# Reading a nanobody interface, mutant by mutant

The starting design is a nanobody that rests its three CDR loops against a largely helical face of a thiamine-binding protein domain-containing protein from Bacillota.

Target: MPVVEVKVLPIGTDEASISSYIRDCYAIADSAIGVNVTLTPTSTILEGSLANIFPVVEAMHRSPFYHGADRVVTTMTIDDRQDKPLDMVSLVTSVISDDALL

Starting nanobody: QVQLQESGGGLVQAGGSLRLSCTYSGQTSGTFIFGWFRQAPGKERETVATIFVVNDGAQYADAVKGRFTISRDNAKDTVYLEMNSLKPEDTAVYYCASDDFKYSSSGWGNWGQGTQVTVSS

Folding the sequences together gives this model.
């Protein structure tokens, strides 16, 4: 199952809190069907099929324009593995340690 | 506030089709999503399909994927749920809902009254 990290960066709005744009993006992602959402300090992590994820990312990308942003730069990192299942738990476990069980 | 009114429910034979309509009105400037939900007797309400306002991007529950289509007609202020290849397990009250960028409430803030769909075997 694909894991996608999304970073949405609005440009041209100095007065708007970054937290309000992050909140709107999260609300969009959290309303989605078949997409697991994790918020990090700098990004939003989506788990699900790409067919379910891509409409969500476009909606997230466009949301800052409703609040007066002049320009939006959005970065996606897609981690997609065809030989075994992938999710946030397995990604974190493989980086931290295979022999750590707590 | 956003007001929602469903229509198009009824009785249909298994394998048949129905189209549900949800007409919306009122203050829609903050609305980012519309959805169809359903609730069968004795069961929890579940999401059936959603559509994002910004891109008309549609998503479907696994149980209805390939059989149901959500769409929106901006000119008629209406969201549709086209239901094909209906099964008895699709029998439920169907609700239209919407959400907006308000942070004073959690989740889907606007709901219609519901329309009954009954699929006979």
């Amino acid at each position: 199952m694909p894991v996608v990290e999304v970073k949405v960066l609005p440009i041209g709005t100095d007065e708007a809190s970054i937290s309000s744009y992050i909140r709107d993006c999260y609300a969009i992602a959290d309303s989605a069907i078949g997409v697991n959402v994790t918020l990090t300090p700098t990004s939003t992590i989506l788990e699900g099929s790409l067919a379910n994820i891509f409409p969500v990312v476009e909606a997230m990308h466009r949301s800052p324009f409703y609040h007066g942003a002049d320009r939006v730069v959005t970065t996606m990192t897609i981690d997609d593995r065809q030989d075994k299942p992938l999710d946030m738990v397995s990604l974190v476990t493989s980086v931290i340690s295979d022999d750590a069980l707590l | 506030q956003v007001q929602l009114q469903e229509s198009g429910g009824g009785l249909v034979q298994a394998g048949g089709s129905l189209r549900l309509s949800c007409t919306y009105s009122g203050q829609t400037s903050g609305t980012f999503i519309f959805g169809w939900f359903r609730q069968a007797p004795g069961k929890e309400r579940e999401t059936v399909a959603t559509i994002f306002v910004v891109n008309d991007g549609a998503q479907y529950a696994d149980a209805v994927k390939g059989r149901f289509t959500i769409s929106r007609d901006n000119a008629k202020d209406t969201v549709y749920l086209e239901m094909n290849s209906l099964k008895p397990e699709d029998t439920a009250v169907y609700y239209c809902a919407s959400d907006d960028f308000k942070y004073s409430s959690s989740g889907w803030g606007n709901w219609g009254q519901g329309t009954q769909v009954t699929v006979s075997s």

Numbering is sequential along each chain, not by an antibody scheme. The binder's Phe32, Phe52 and Phe101 gather around target Ile28, while its Thr47, Thr50 and Gln59 meet target Ile33 in a loop.

Every structure and change in binding here is computed, not measured. Each mutant alters the binder and is compared with the parent, the best design so far.

## 1. Positions 54, 101 and 102

This mutant has alanine in place of Val54, tyrosine in place of Phe101 and glycine in place of Lys102. Val54 touches target Ala59, Arg62 and Tyr66, Phe101 touches target Asp24 and Ile28, and Lys102 has no steady partner. Do the changes compromise binding?

Result: No, predicted binding improves, and this becomes the parent. Ala54 meets target Glu58, while Tyr101 spreads across target Ile28, Ala59, Arg62, Ser63 and Tyr66. The smaller alanine may free room for the ring, though no change is tested alone.

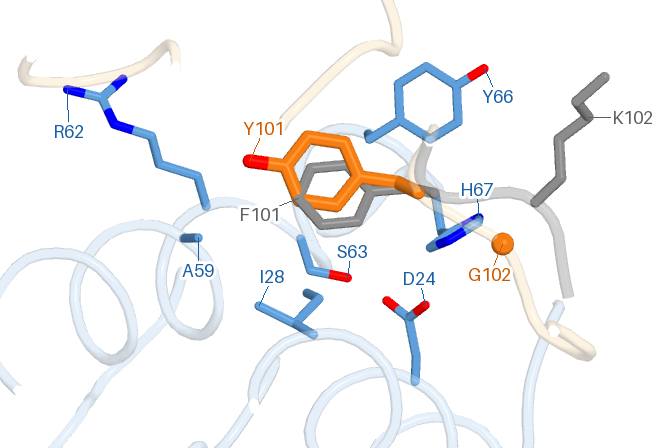
Tyr101 and Gly102 near target Asp24, Ile28 and Tyr66, with old side chains gray, new ones orange and target residues blue. Throughout, dashed lines are the polar contacts of just the one model drawn; the text counts only contacts that most of the models share.

## 2. Positions 54 and 101

Next come methionine in place of Ala54, which touches target Glu58, and phenylalanine in place of Tyr101, which covers the patch from target Ile28 to Tyr66. Is it true that this mutant binds more poorly?

Result: Yes, far more poorly in the prediction, with no reliable pose. Methionine's bulk or the missing hydroxyl could be responsible.

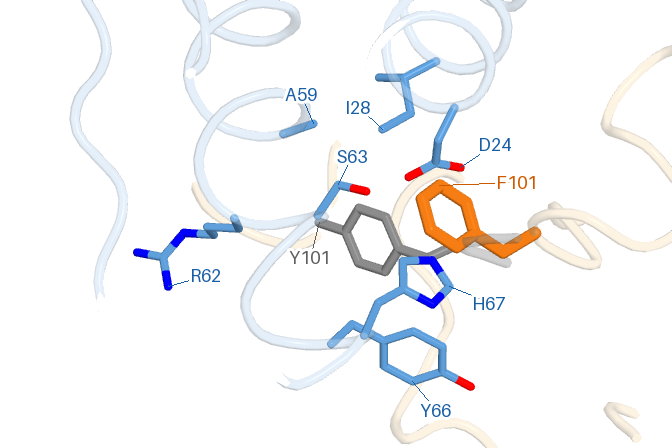
Phenylalanine in place of Tyr101, laid onto the parent's pose near target Ile28, Arg62 and Tyr66.

## 3. Positions 29, 30 and 103

Here we have phenylalanine in place of Ser29, isoleucine in place of Gly30 and glutamine in place of Tyr103. The first two originals graze target Tyr66, and Tyr103 rests on target Ala16, Ser20 and His67. What is the verdict?

Result: Very unfavourable; predicted binding plunges and the pose is uncertain. Two bulky additions may crowd CDR1.

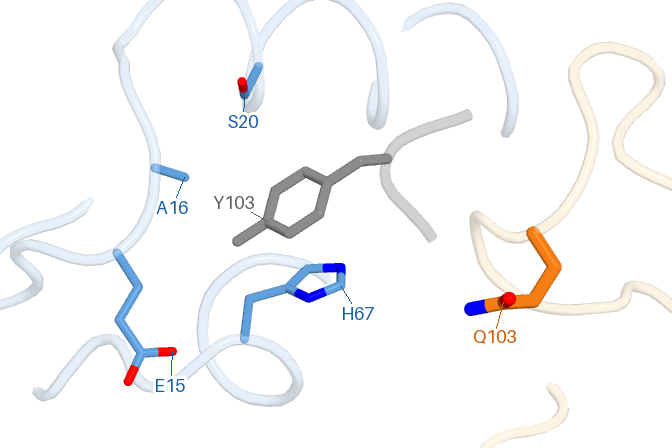
Glutamine in place of Tyr103, laid onto the parent's pose near target Ala16, Ser20 and His67.

## 4. Positions 29, 32 and 101

Take asparagine in place of Ser29, alanine in place of Phe32 and isoleucine in place of Tyr101. Ser29 brushes target Tyr66, Phe32 contacts target Ile28 and Ser31, and Tyr101 also reaches that Ile28. How would you describe the impact?

Result: Strongly negative, by prediction, with no dependable placement. Removing both rings probably strips away much of the packing surface.

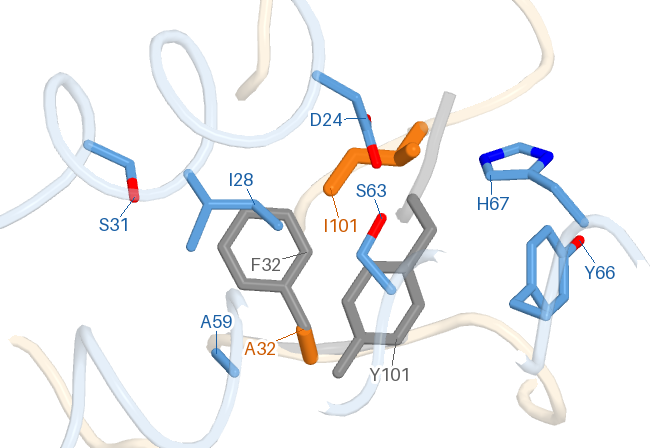
Ile101 and Ala32, laid onto the parent's pose near target Ile28, Ser31 and Tyr66.

## 5. Positions 103 and 104

Arginine goes in place of both Tyr103, which lies against target Ala16, Ser20 and His67, and Ser104, which has no lasting contact. Does this compromise binding?

Result: No, it is a predicted improvement and the new parent. Arg103 finds no steady partner, but Arg104 forms a salt bridge with target Asp24. That pairing may outweigh both the lost packing and the like charge of nearby target Arg23.

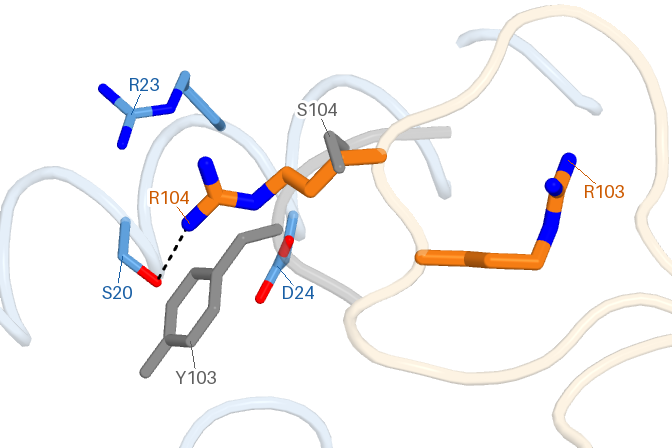
Arg103 and Arg104 near target Ser20, Arg23 and Asp24.

## 6. Positions 32 and 102

Now try isoleucine in place of Phe32 and threonine in place of Gly102. Phe32 leans on target Ile28 and Ser31, while Gly102 skims target Asp24 and His67. Is this a weaker binder?

Result: Yes, it is predicted to be much weaker, and no clear pose emerges. Isoleucine may not substitute for a flat ring, or the loop may need glycine's flexibility.

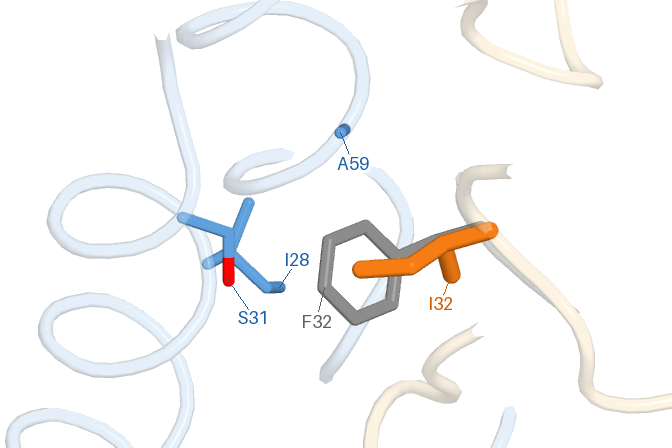
Isoleucine in place of Phe32, near target Ile28, Ser31 and Ala59.

## 7. Positions 30 and 33

This mutant puts serine in place of Gly30 and asparagine in place of the binder's Ile33. The originals only brush target Tyr66 and Ser31, respectively. What verdict does it earn?

Result: Favourable; predicted binding rises, and both changes stay. Ser30 has no steady contact, but Asn33 settles against target Ser31, plausibly a better match for a polar side chain. The pose shifts, bringing Phe32 onto target Asp24 and Ala27, and Phe52 back onto target Ile28.

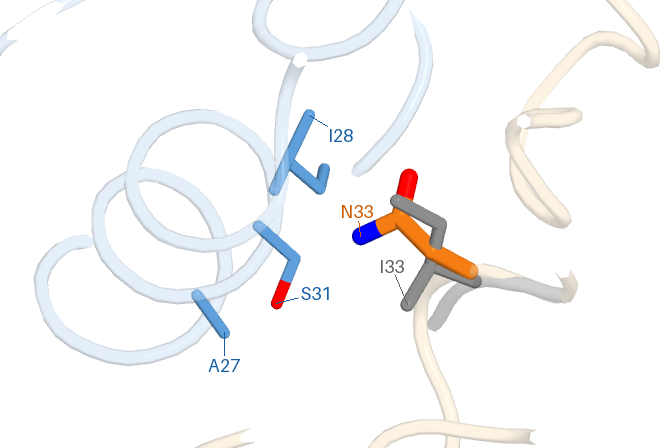
Asparagine in place of binder Ile33, near target Ala27, Ile28 and Ser31.

## 8. Positions 52 and 106

Consider leucine in place of Phe52 and proline in place of Ser106. Phe52 covers target Ile28, Pro55, Val56 and Ala59, whereas Ser106 has no regular partner. What is the impact?

Result: Heavily negative in the prediction. The pose moves, Leu52 retains only target Pro55 and Val56, and Pro106 grazes target Arg23. Leucine may fill this hydrophobic patch less well in this parent, though proline could also contribute.

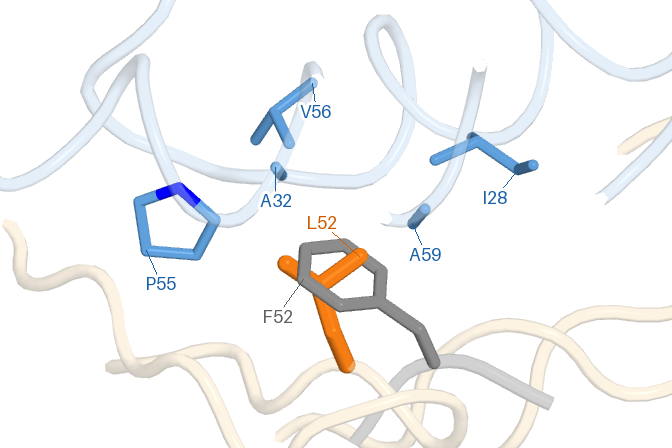
Leucine in place of Phe52, near target Ile28, Pro55, Val56 and Ala59.

## 9. Positions 52, 105 and 106

Leucine in place of Phe52 and proline in place of Ser106 return, with arginine in place of Ser105, which lightly touches target Arg23. Does the trio compromise binding?

Result: Yes, severely, according to the prediction, and the pose is unresolved. Arginine does not rescue the pair, and there are no contacts to say why.

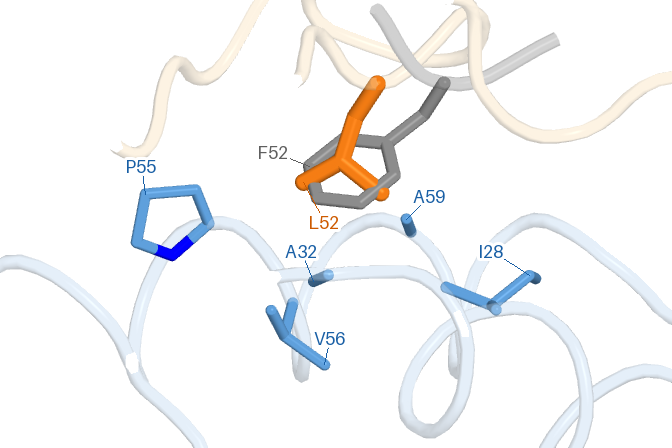
Leucine in place of Phe52, near target Ala32, Pro55 and Val56.

## 10. Positions 34, 52 and 106

The same leucine in place of Phe52 and proline in place of Ser106 now accompany valine in place of Phe34, which makes no steady target contact. Does binding fall below the parent's?

Result: Yes, predicted binding falls far below, without a trustworthy pose. Shrinking Phe34 might disturb the nanobody's core, but the other two changes already fare badly without it.

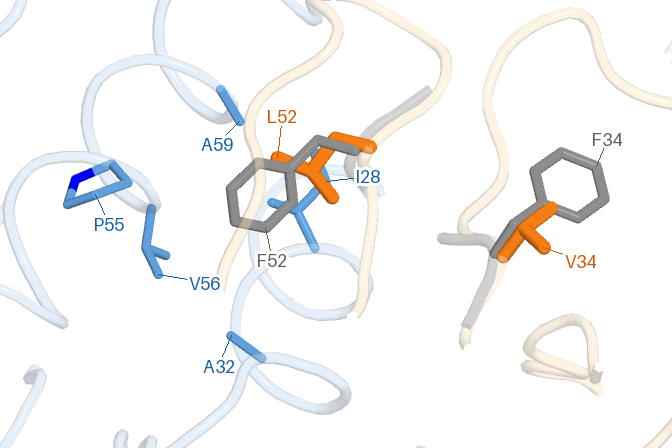
Leu52 and Val34, laid onto the parent's pose near target Ile28, Val56 and Ala59.

## 11. Positions 57 and 106

Here alanine in place of Gly57 joins proline in place of Ser106. Neither original holds onto the target. What is your verdict?

Result: Very unfavourable; computed binding drops and no pose is convincing. Contacts do not explain this, although both changes restrict the backbone.

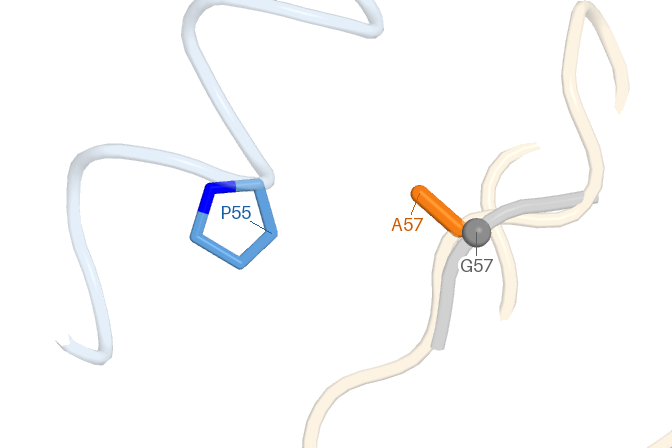
Alanine in place of Gly57, laid onto the parent's pose near target Pro55.

## 12. Positions 54 and 101

This mutant carries serine in place of Ala54 and phenylalanine in place of Tyr101. In the current pose, Ala54 touches target Ser63. Tyr101 lies on target Ala27 and Asp30, hydrogen bonding to target Asp30 and Ser31 and, through backbone, Arg23. How would you describe the effect?

Result: Negative, by prediction. Ser54 gains a hydrogen bond to the backbone of target Ala59. Phe101 keeps the packing but loses tyrosine's hydrogen bonds, which suggests that the hydroxyl matters.

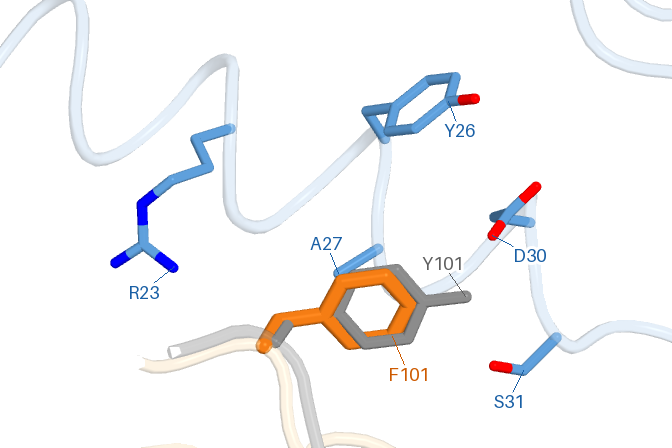
Phenylalanine in place of Tyr101, near target Ala27, Asp30 and Ser31.

## 13. Positions 52 and 102

Next are valine in place of Phe52, the ring over target Ile28, Pro55, Val56 and Ala59, and arginine in place of Gly102, which skims target Arg23. Do they compromise binding?

Result: Yes, the predicted loss is large, with no settled pose. Valine may be too short for the patch, and position 102 may lack room for arginine.

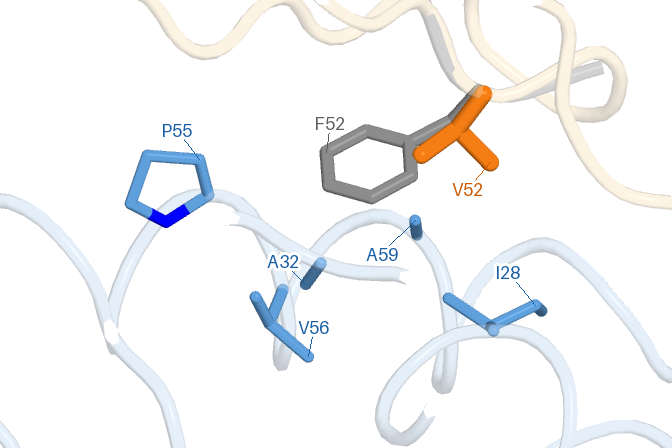
Valine in place of Phe52, laid onto the parent's pose near target Ile28, Pro55 and Val56.

## 14. Positions 32 and 105

Try serine in place of Phe32 and tryptophan in place of Ser105. Phe32 rests on target Asp24, Ala27 and Ile28, and Ser105 brushes target Arg23. Is it true that binding weakens?

Result: Yes, greatly in the prediction, leaving the pose in doubt. Losing the Phe32 ring is again a plausible cause, though tryptophan's bulk may contribute.

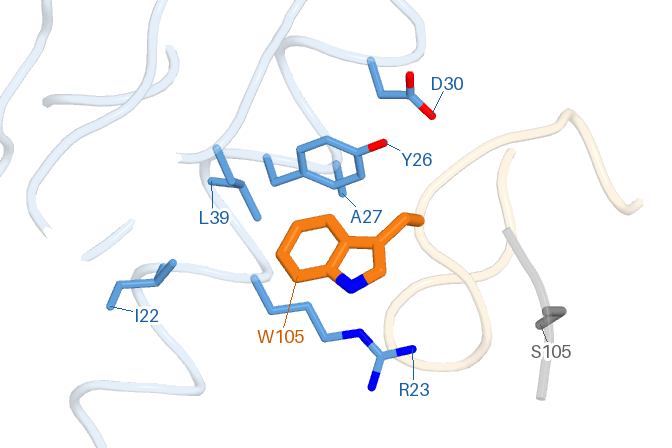
Tryptophan in place of Ser105, laid onto the parent's pose near target Arg23, Tyr26 and Asp30.

## 15. Positions 99, 106 and 109

This mutant has alanine in place of Asp99, proline in place of Ser106 and serine in place of Gly109. Only Asp99 steadily touches the target, hydrogen bonding to its Ser31. What is the verdict?

Result: Favourable; predicted binding goes up, making this the parent. Ala99 just grazes target Ser31, and Pro106 and Ser109 have no steady contacts. As the pose shifts, Asn33 takes over the hydrogen bond to target Ser31 and Ser30 meets target Tyr66. Removing a charge from the interface may help, and proline is evidently acceptable in this company.

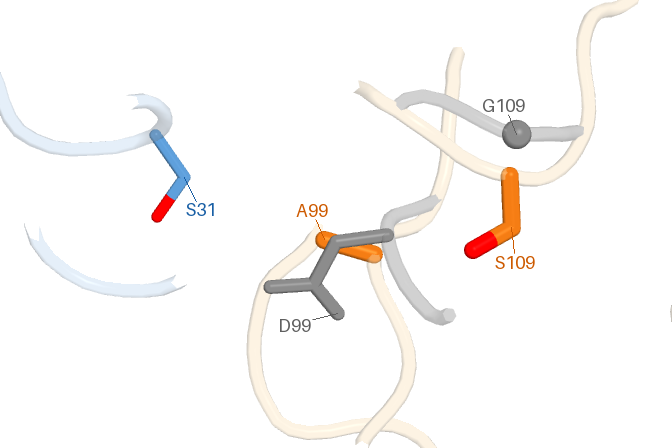
Ala99 and Ser109, shown with target Ser31.

## 16. Positions 52 and 105

Leucine goes in place of Phe52, now on target Ala32, Pro55, Val56 and Ala59, and arginine in place of Ser105, which lacks a steady partner. What is the impact?

Result: Most likely negligible; predicted binding is comparable, so the parent stays. Leu52 keeps target Pro55, Val56 and Ala59, and Arg105 finds no lasting contact. This is mutant 9 plus Ala99 and Ser109, so tolerance appears to depend on the surrounding sequence. Perhaps leucine suffices because position 52 no longer reaches target Ile28.

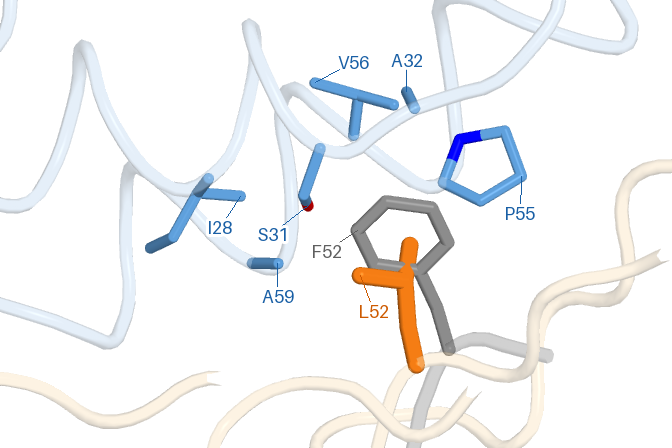
Leucine in place of Phe52, near target Ala32, Pro55, Val56 and Ala59.

## What this target wants

The best design is mutant 15, which inherits the changes of mutants 1, 5 and 7. It has a confidently modelled interface and far better predicted binding than the start.

Final nanobody: QVQLQESGGGLVQAGGSLRLSCTYSGQTSSTFNFGWFRQAPGKERETVATIFVANDGAQYADAVKGRFTISRDNAKDTVYLEMNSLKPEDTAVYYCASADYGRRSPGWSNWGQGTQVTVSS

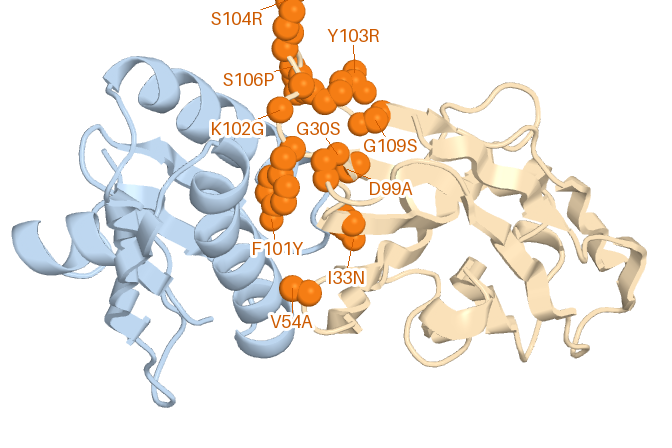
The final complex, with the target pale blue, the binder pale orange and changed side chains as orange spheres.

The predictions favor three rings on the binder: Phe32 over target Ala27, Ile28 and Ala59; Phe52 over target Ala32, Pro55, Val56 and Ala59; and Tyr101 against target Asp24, Arg62, Ser63 and Tyr66, hydrogen bonding to the backbone of target Ala59. They also favor small residues at binder positions 54 and 102, where alanine touches target Glu58 and Arg62, and glycine's backbone bonds to target Asp24.

Around this core, they favor neutral polar partners: Asn33 for target Ser31, Asn55 for target Glu58 and Gln59 for the backbone of target Ile33 and Asn52. The binder's Thr47 and Thr50 support target Ile33. Arg104 arrives with a predicted gain, but its salt bridge is not among the final contacts.

The predictions discourage replacing Phe32 or Tyr101, enlarging positions 54 or 102, and shrinking Phe52, although leucine is tolerated there in the final background. Because every mutant combines changes, these preferences remain inferences.